# Edits to a Minibinder Against Janus-A

The target was sex-regulated protein janus-A from Cherax quadricarinatus.

Target sequence: MASLLGKVDDVDIDSGTFKYILIKVHHSPPEGTETSKFITRGYRSASFHSDVYDQVVPGIEKLGLDCECVGGGRIQHNPDTKTIEVYGYSQGYGKADHSITVGLLKAKYPDYNKITFSNDGY

Starting minibinder sequence: DAERERYERELRELEDWLERTIRKLAAAEQMGDGQREERKIRKLRRSIRLLRKSIEEVRAILRQ

Computed backbone of the complex, before any changes:
């Protein structure tokens, strides 16, 4: 059986420039060890980082999982050049550890030319 | 000027986010009894603190 955490995609992002968040998803079975993983989400339709979170949370909680936003920023994703840049912060969630985000992105897009982050900008 | 208008727009967005977060906290506290959603409440309170700090920073810029 695949774990419940495995049912949640590690990465789901749009193309273009958008606000993104880093989410820690918790699986806390009634008995047994709590496990967790990081996921990233970002959509051009979201006006605020909280809009991304509010869009994502119901689907995760329906699986019996719990989640918390551990920061945010912005992603510039250009599929035409196969590049991704991660930067900035969320004024309401703080700055994500962008190195975690880049790790997830590199695993999803192994053929991309450049996937980098900066701790600057907004 | 364009920079001032950007900060004014940012301020309105932050204030709207803060208002929504305050409402979410109030709802979570009403649903919480005994084992309530302690993690959720703590996260909402932290977000409110960060938003208030961000709002004051933008207000300070606009007062200059």
């Amino acid at each position: 059986m695949a774990s419940l955490l495995g049912k949640v995609d590690d990465v789901d992002i749009d193309s273009g420039t958008f606000k993104y968040i880093l989410i820690k998803v918790h699986h806390s079975p009634p008995e047994g060890t709590e496990t967790s993983k990081f996921i990233t989400r970002g959509y051009r339709s979201a006006s605020f980082h909280s809009d991304v979170y509010d869009q994502v949370v119901p689907g995760i909680e329906k699986l019996g999982l719990d989640c918390e936003c551990v920061g945010g920023g912005r992603i510039q994703h250009n599929p035409d050049t196969k590049t991704i840049e991660v930067y900035g912060y969320s004024q309401g969630y703080g700055k994500a550890d962008h190195s975690i985000t880049v790790g997830l992105l590199k695993a999803k897009y192994p053929d991309y030319n450049k996937i980098t982050f900066s701790n600057d900008g907004y | 000027d364009a920079e001032r208008e950007r900060y004014e727009r940012e301020l309105r967005e932050l204030e709207d986010w803060l208002e929504r977060t305050i409402r979410k906290l109030a709802a979570a506290e009403q649903m919480g009894d005994g084992q309530r959603e302690e993690r959720k409440i703590r996260k909402l309170r932290r977000s409110i603190r960060l938003l208030r700090k961000s709002i004051e920073e933008v207000r300070a810029i606009l007062r200059q």

All structures and binding changes described here were computed predictions, and none was measured in the laboratory.

## L14N+K24R

With L14N+K24R included, the binder was predicted to underperform the starting design. Both edits lay in the binder's first helix, where a hydrophobic leucine became a polar amide and a lysine gave way to another positive side chain. Neither sequence could be placed reliably on the target, so no contacts were available to explain the decline. The starting design was kept.

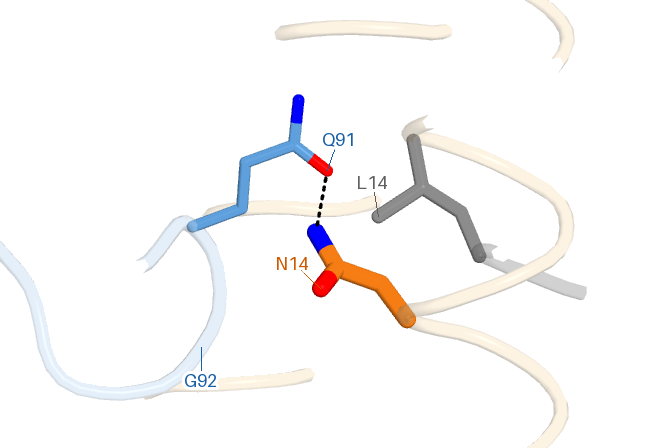
L14N near target Gln91 and Gly92, with the old side chain in gray, the new one in orange and target residues in blue. Each close-up shows one of several predicted models, with close polar atoms joined by dashes; only those that persist from model to model count as bonds in the text.

## L51Q

When the binder took on L51Q, its predicted engagement with the target was impaired. Glutamine put a polar group in place of Leu51 on the second helix. A useful hydrophobic surface may have been lost, but the binding arrangement was uncertain both before and after, and the edit was dropped.

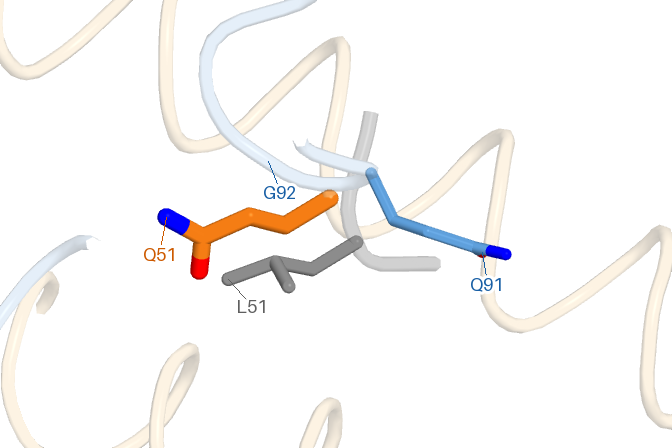
L51Q beside target Gln91 and Gly92.

## E10L+S54T

For E10L+S54T, the model expected binding to fall below that of the starting design. Leucine removed a negative charge from the first helix, while threonine added a methyl group beside a hydroxyl on the second. With no dependable picture of either complex, the loss could not be traced to either edit, and neither was retained.

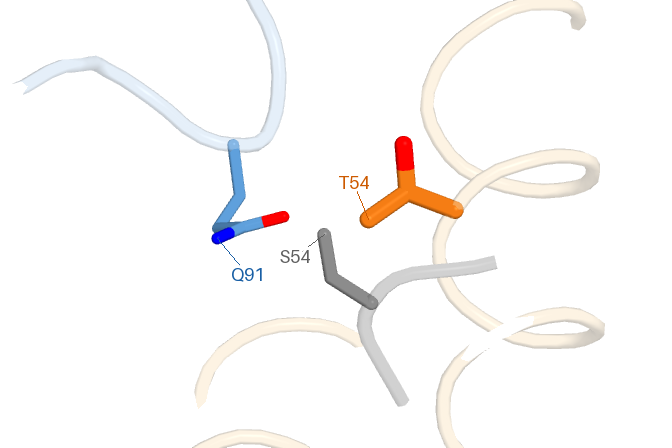
S54T next to target Gln91.

## E10Y+L51S

The E10Y+L51S change hurt predicted binding. It placed an aromatic ring on the first helix and reduced a leucine on the second to a small polar residue. This candidate shared the loss of binder Leu51 with L51Q, a possible common cause, although its position on the target remained unresolved. The starting sequence was still the best design so far.

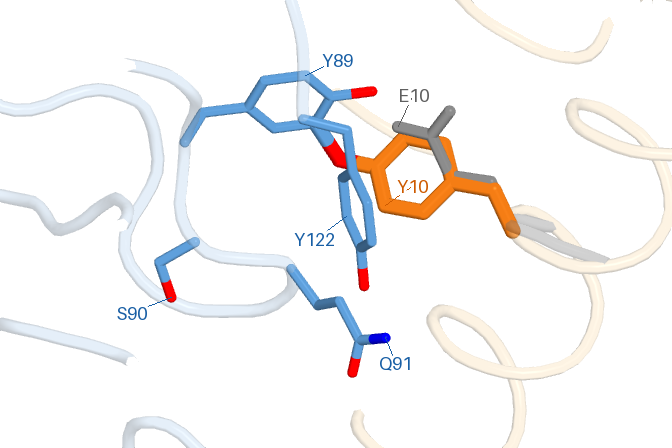
E10Y with target Tyr89, Ser90, Gln91 and Tyr122, the old binder laid onto the new pose.

## K43F

Per the model, binding after K43F moved sharply upward relative to the starting design. The binder now settled into a well-defined position, with Phe43 on its second helix resting against target Tyr53, Glu68, Cys69 and Tyr93.

Lysine is flexible and costly to bury because of its charge, whereas phenylalanine offers a rigid, nonpolar face that suits tyrosine rings. The new ring probably anchored the helix in this patch. K43F was carried forward.

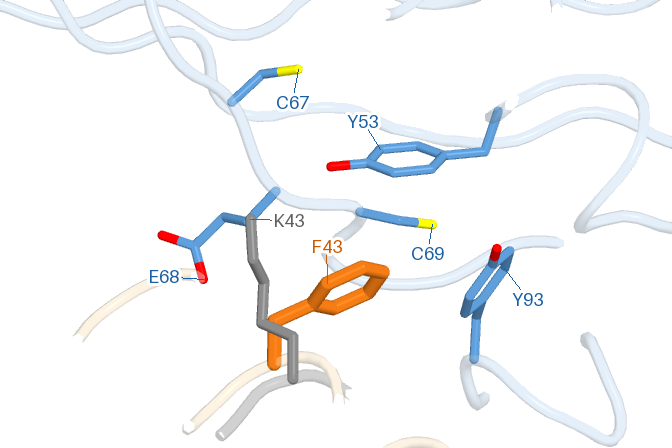
K43F among target Tyr53, Cys67, Glu68, Cys69 and Tyr93.

## E13F+R36K+F43V

The sequence containing E13F+R36K+F43V was predicted to bind far more loosely than the best design so far. Beforehand, binder Glu13 on the first helix had lain against target Phe48, Arg36 on the second against target Asp66, and Phe43 in the tyrosine patch. Afterward, the complex lost its definition. Valine may have been too short to fill the patch, or phenylalanine too bulky at position 13, but their effects could not be separated. All three edits were discarded.

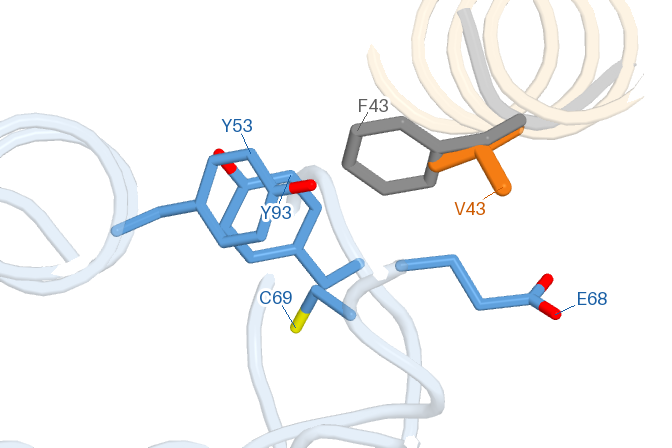
F43V with target Tyr53, Glu68, Cys69 and Tyr93, the variant laid onto the earlier design's pose.

## Q35R+R36H

As long as Q35R+R36H was included, the binder was expected to trail the best design so far. On the second helix, position 35 exchanged a hydrogen bond to target Glu34 for a salt bridge, and His36 added a hydrogen bond to the existing contact with target Asp66. Binder Phe43, however, lost touch with target Glu68. The local polar gains may have come at the expense of the ring's fit, and the pair was not kept.

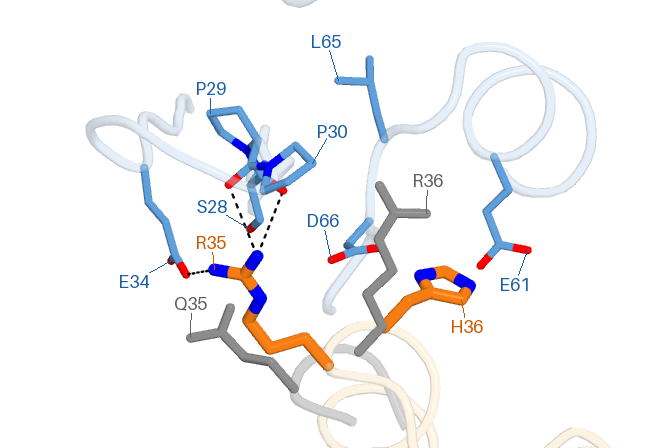
R36H and Q35R with target Ser28, Pro29, Pro30, Glu34, Glu61, Leu65 and Asp66.

## Q35K

When the binder took on Q35K, its modelled engagement was essentially preserved. Lys35 lay against target Glu34 and formed a salt bridge where glutamine had made a hydrogen bond. Pairing charges often does little more than repay the cost of drawing them away from water, which could explain the even trade. The K43F design remained the best so far.

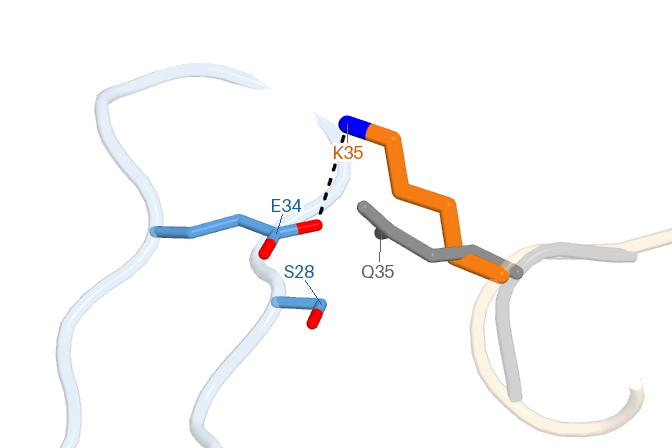
Q35K near target Ser28 and Glu34.

## R46L+S47L

For R46L+S47L, the model expected binding to fall steeply. Both second-helix residues had engaged a target loop: Arg46 hydrogen-bonded to the backbone of target Tyr93, while Ser47 bonded to the backbone of target Gly92 and touched Tyr93. Leucine side chains cannot form such bonds, and the candidate had no reliable placement. Lost polar contacts, added bulk or both could have been responsible, and the pair was rejected.

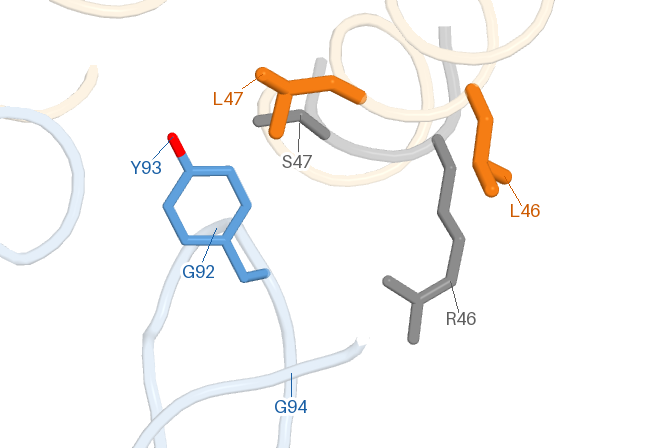
S47L and R46L alongside target Gly92, Tyr93 and Gly94.

## F43L+R46N+S54N

The F43L+R46N+S54N change badly hurt predicted binding. Along the second helix, it removed the aromatic ring from the tyrosine patch, shortened the residue that reached the backbone of target Tyr93, and enlarged Ser54, which had nestled against target Gln91 and bonded to its backbone. No clear binding arrangement survived. Keeping each position broadly hydrophobic or polar was apparently insufficient, though no single edit could be blamed. None was carried forward.

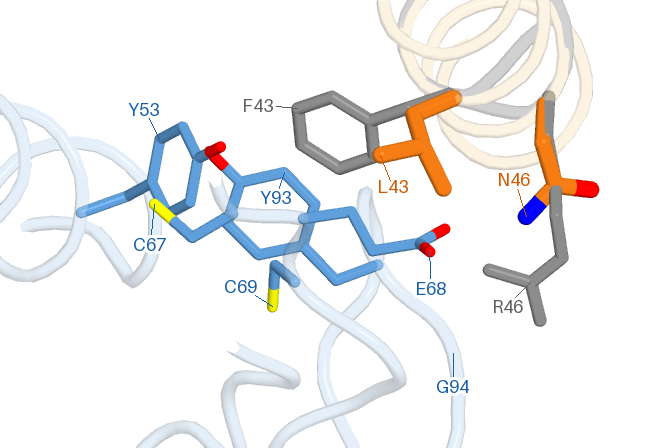
F43L and R46N with target Tyr53, Cys67, Glu68, Cys69, Tyr93 and Gly94, the variant laid onto the earlier design's pose.

## R20G+R36Q

Per the model, binding after R20G+R36Q moved downward. Binder Arg20, on the first helix, had only grazed target Phe48, Ser50 and Asp54, and glycine made no lasting contact. Gln36 still met target Asp66, but binder Phe43 again parted from target Glu68. Removing positive charge near acidic target residues and placing glycine in a helix were both plausible costs. The edits were set aside.

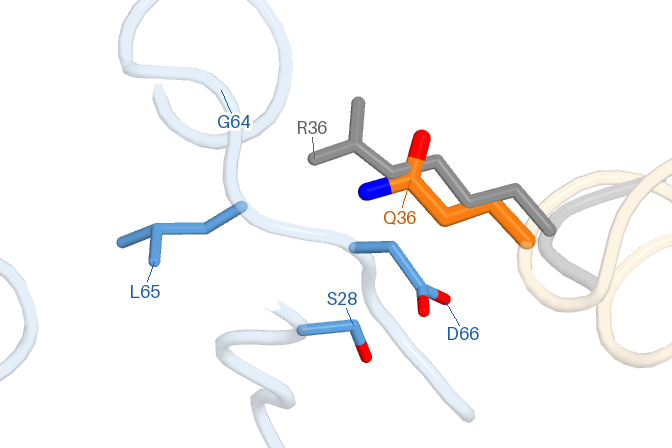
R36Q with target Ser28, Gly64, Leu65 and Asp66.

## E10N+R36I

The sequence containing E10N+R36I was predicted to bind more tightly than the K43F design. Binder Asn10 hydrogen-bonded to target Gln91, as glutamate had, and Ile36 took over arginine's place against target Asp66. These unchanged partners did not explain the gain. A compact, nonpolar isoleucine may have packed more economically than a long arginine, or a neutral amide may have suited Gln91 better. Both edits entered the best design so far.

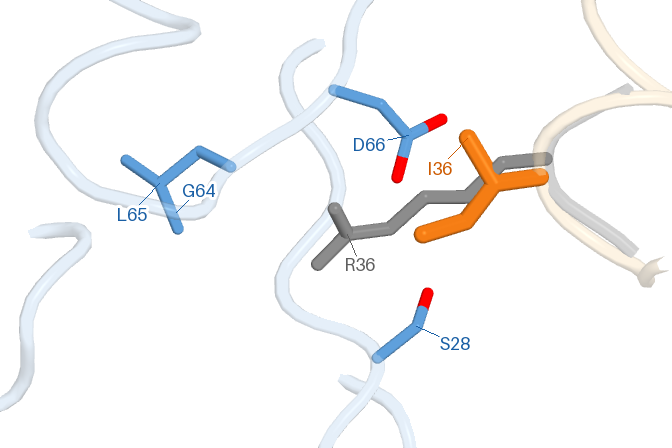
R36I with target Ser28, Gly64, Leu65 and Asp66.

## Q35K+S47T

With Q35K+S47T included, the binder was expected to outbind the best design so far. The contacts gave no obvious reason. Lys35 only brushed target Glu34, to which glutamine had hydrogen-bonded, and Thr47 stayed against target Tyr93 without serine's bond to the Gly92 backbone. A salt bridge between binder Lys40 and target Glu61 also disappeared.

Q35K alone had been neutral, which hinted that threonine's extra methyl group improved the fit, although that comparison came from an earlier sequence. Both edits were kept.

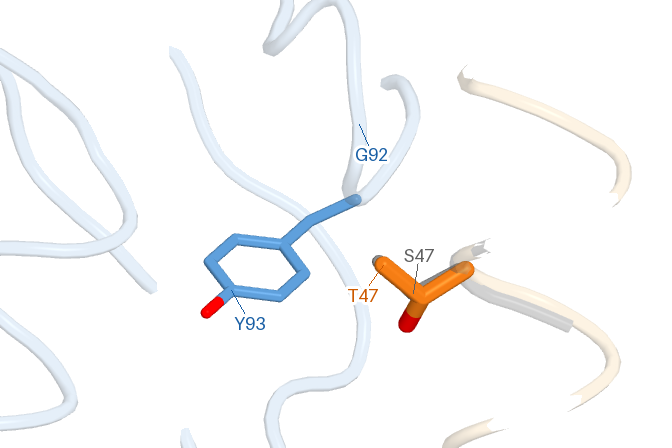
S47T beside target Gly92 and Tyr93.

## F43D

When the binder took on F43D, its predicted engagement was impaired. Asp43 still touched target Glu68, but gave up the ring's contacts with target Tyr53, Cys69 and Tyr93 and brought its own negative charge close to that of the glutamate. Binder Ile36 also lost contact with target Ser28. Reduced nonpolar packing and charge repulsion were the likely causes, and Phe43 was retained.

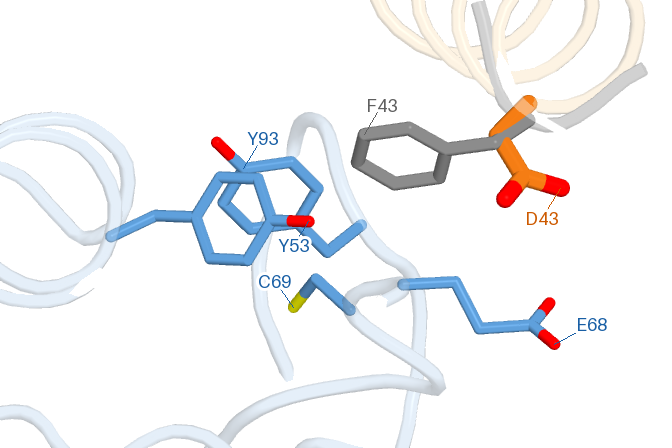
F43D among target Tyr53, Glu68, Cys69 and Tyr93.

## E13R

For E13R, the model expected a large fall in binding. Binder Glu13 had rested against target Phe48, and with arginine there the binder could no longer be placed with confidence. The longer side chain may have crowded this part of the interface, a reading consistent with the earlier candidate containing E13F. Charge reversal could also have contributed. The edit was dropped.

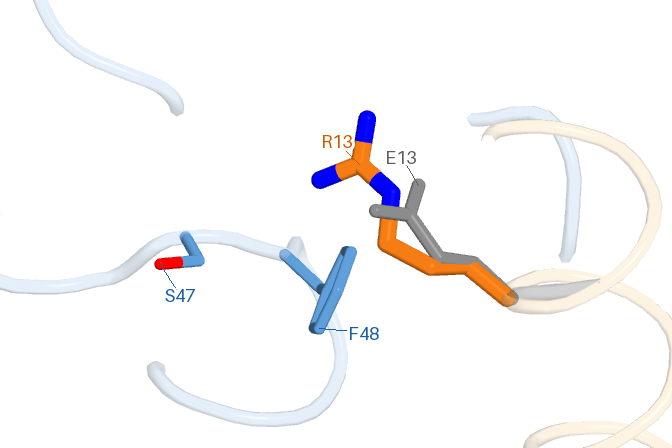
E13R near target Ser47 and Phe48, the variant laid onto the earlier design's pose.

## R39Y+F43D

The R39Y+F43D change severely hurt modelled binding. Binder Arg39, on the second helix, had formed salt bridges with target Glu34 and Asp66, hydrogen-bonded to Ser28, and lain against His26 and Glu68. Tyr39 kept only His26, while Asp43 touched only Glu68. Binder Ile36 lost target Ser28, and the return of the bridge from binder Lys40 to target Glu61 did not compensate.

Because F43D alone had cost less in the same design, the further loss pointed to R39Y. A neutral ring was presumably a poor substitute for arginine among acidic residues. Neither edit was kept.

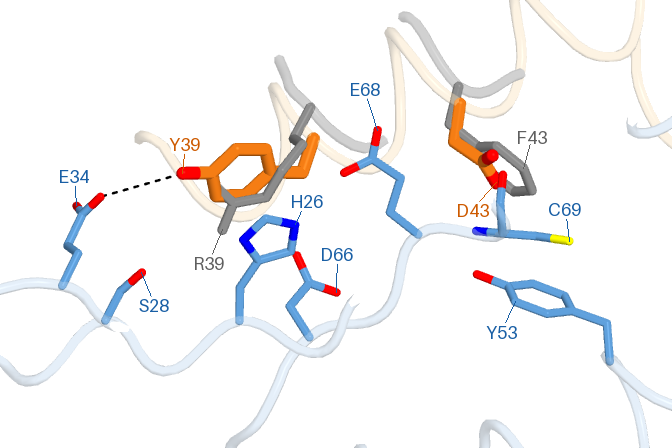
R39Y and F43D with target His26, Ser28, Glu34, Tyr53, Asp66, Glu68 and Cys69.

## R23A

Per the model, binding after R23A moved neither up nor down to any clear degree. Neither arginine nor alanine at this first-helix position made a persistent contact with the target, and both are well tolerated in helices, which probably accounted for the indifference. The best design so far kept Arg23.

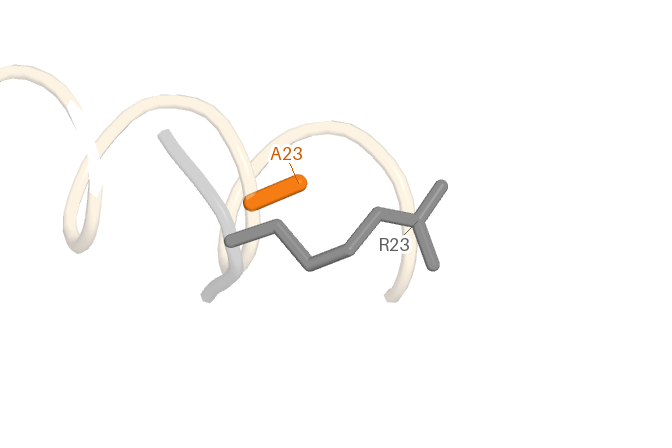
R23A, with no target residue close enough to be drawn.

## A2P+R9E+E13G

The sequence containing A2P+R9E+E13G was predicted to bind more tightly than the best design so far. All three edits lay in the first helix, where positions 2 and 9 had no consistent target contact before or after. Gly13 only skimmed target Phe48, against which glutamate had packed, while binder Leu14 and Trp17 now closed onto that ring.

Removing the side chain at position 13 may have let these hydrophobic neighbors approach, which would also fit the poor predictions with arginine or phenylalanine there. Indirect effects of Pro2 and Glu9 could not be excluded, and all three edits were carried forward.

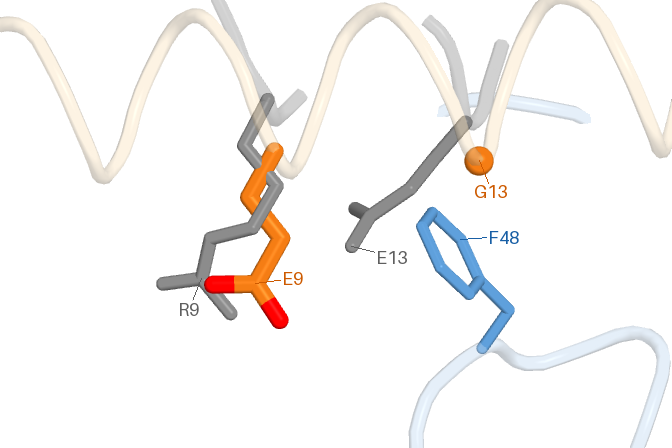
E13G and R9E with target Phe48.

## L14A

With L14A included, the binder was predicted to fall far short of the best design so far. Leu14 on the first helix had packed against target Phe48 and Gln91, whereas alanine lost Phe48 and scarcely reached Gln91. Elsewhere, binder Thr47 gained contact with target Gly92, and binder Ser54 traded its hydrogen bond to the Gln91 backbone for one to that residue's side chain. These adjustments apparently could not replace leucine's hydrophobic bulk, and Leu14 was retained.

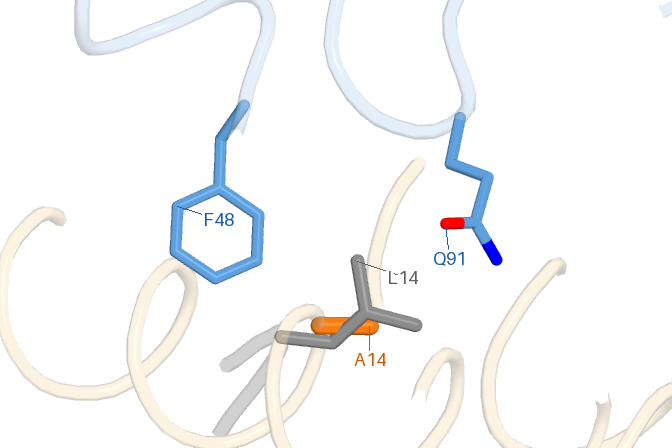
L14A beside target Phe48 and Gln91.

## The resulting design

The best design overall carried A2P+R9E+E10N+E13G+Q35K+R36I+K43F+S47T. It was predicted to bind far better than the starting design, through a confidently modelled interface.

Final sequence: DPERERYEENLRGLEDWLERTIRKLAAAEQMGDGKIEERKIRFLRRTIRLLRKSIEEVRAILRQ

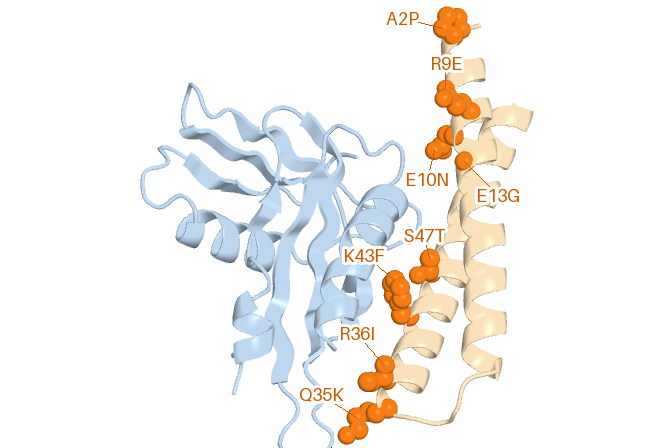
The whole final complex, with the target in pale blue, the binder in pale orange and the side chains that differ from the start as orange spheres.

## What janus-A wants from a binder

On the binder's second helix, the predictions favored an aromatic ring at position 43, seated against target Tyr53, Glu68, Cys69 and Tyr93. One turn away, they favored arginine at 39 to pair with target Glu34 and Asp66, with nonpolar Ile36 nearby against Ser28 and Asp66. The target loop from Gln91 to Tyr93 was held by backbone hydrogen bonds from binder Arg46 and Ser54 and by packing from Thr47, Leu50 and Leu51.

On the first helix, the predictions favored a substantial hydrophobic side chain at position 14 against target Phe48 and Gln91, and probably very little bulk at 13. Binder Trp17 spanned target Phe48, His49, Ser50, Gly92 and Tyr93. Binder Asn10 hydrogen-bonded to target Gln91, and binder Arg20 and Lys24 formed salt bridges with target Asp54, although positions 10, 17, 20 and 24 were never varied alone.

The predictions argued most directly against charge at position 43, loss of Arg39, a shortened Leu14, arginine at 13 and a polar replacement for Leu51. Combined edits also cautioned against leucines at 46 and 47. A new salt bridge at position 35 brought no predicted gain by itself, and the clearest advantages came from well-fitted nonpolar side chains on the target's aromatic residues.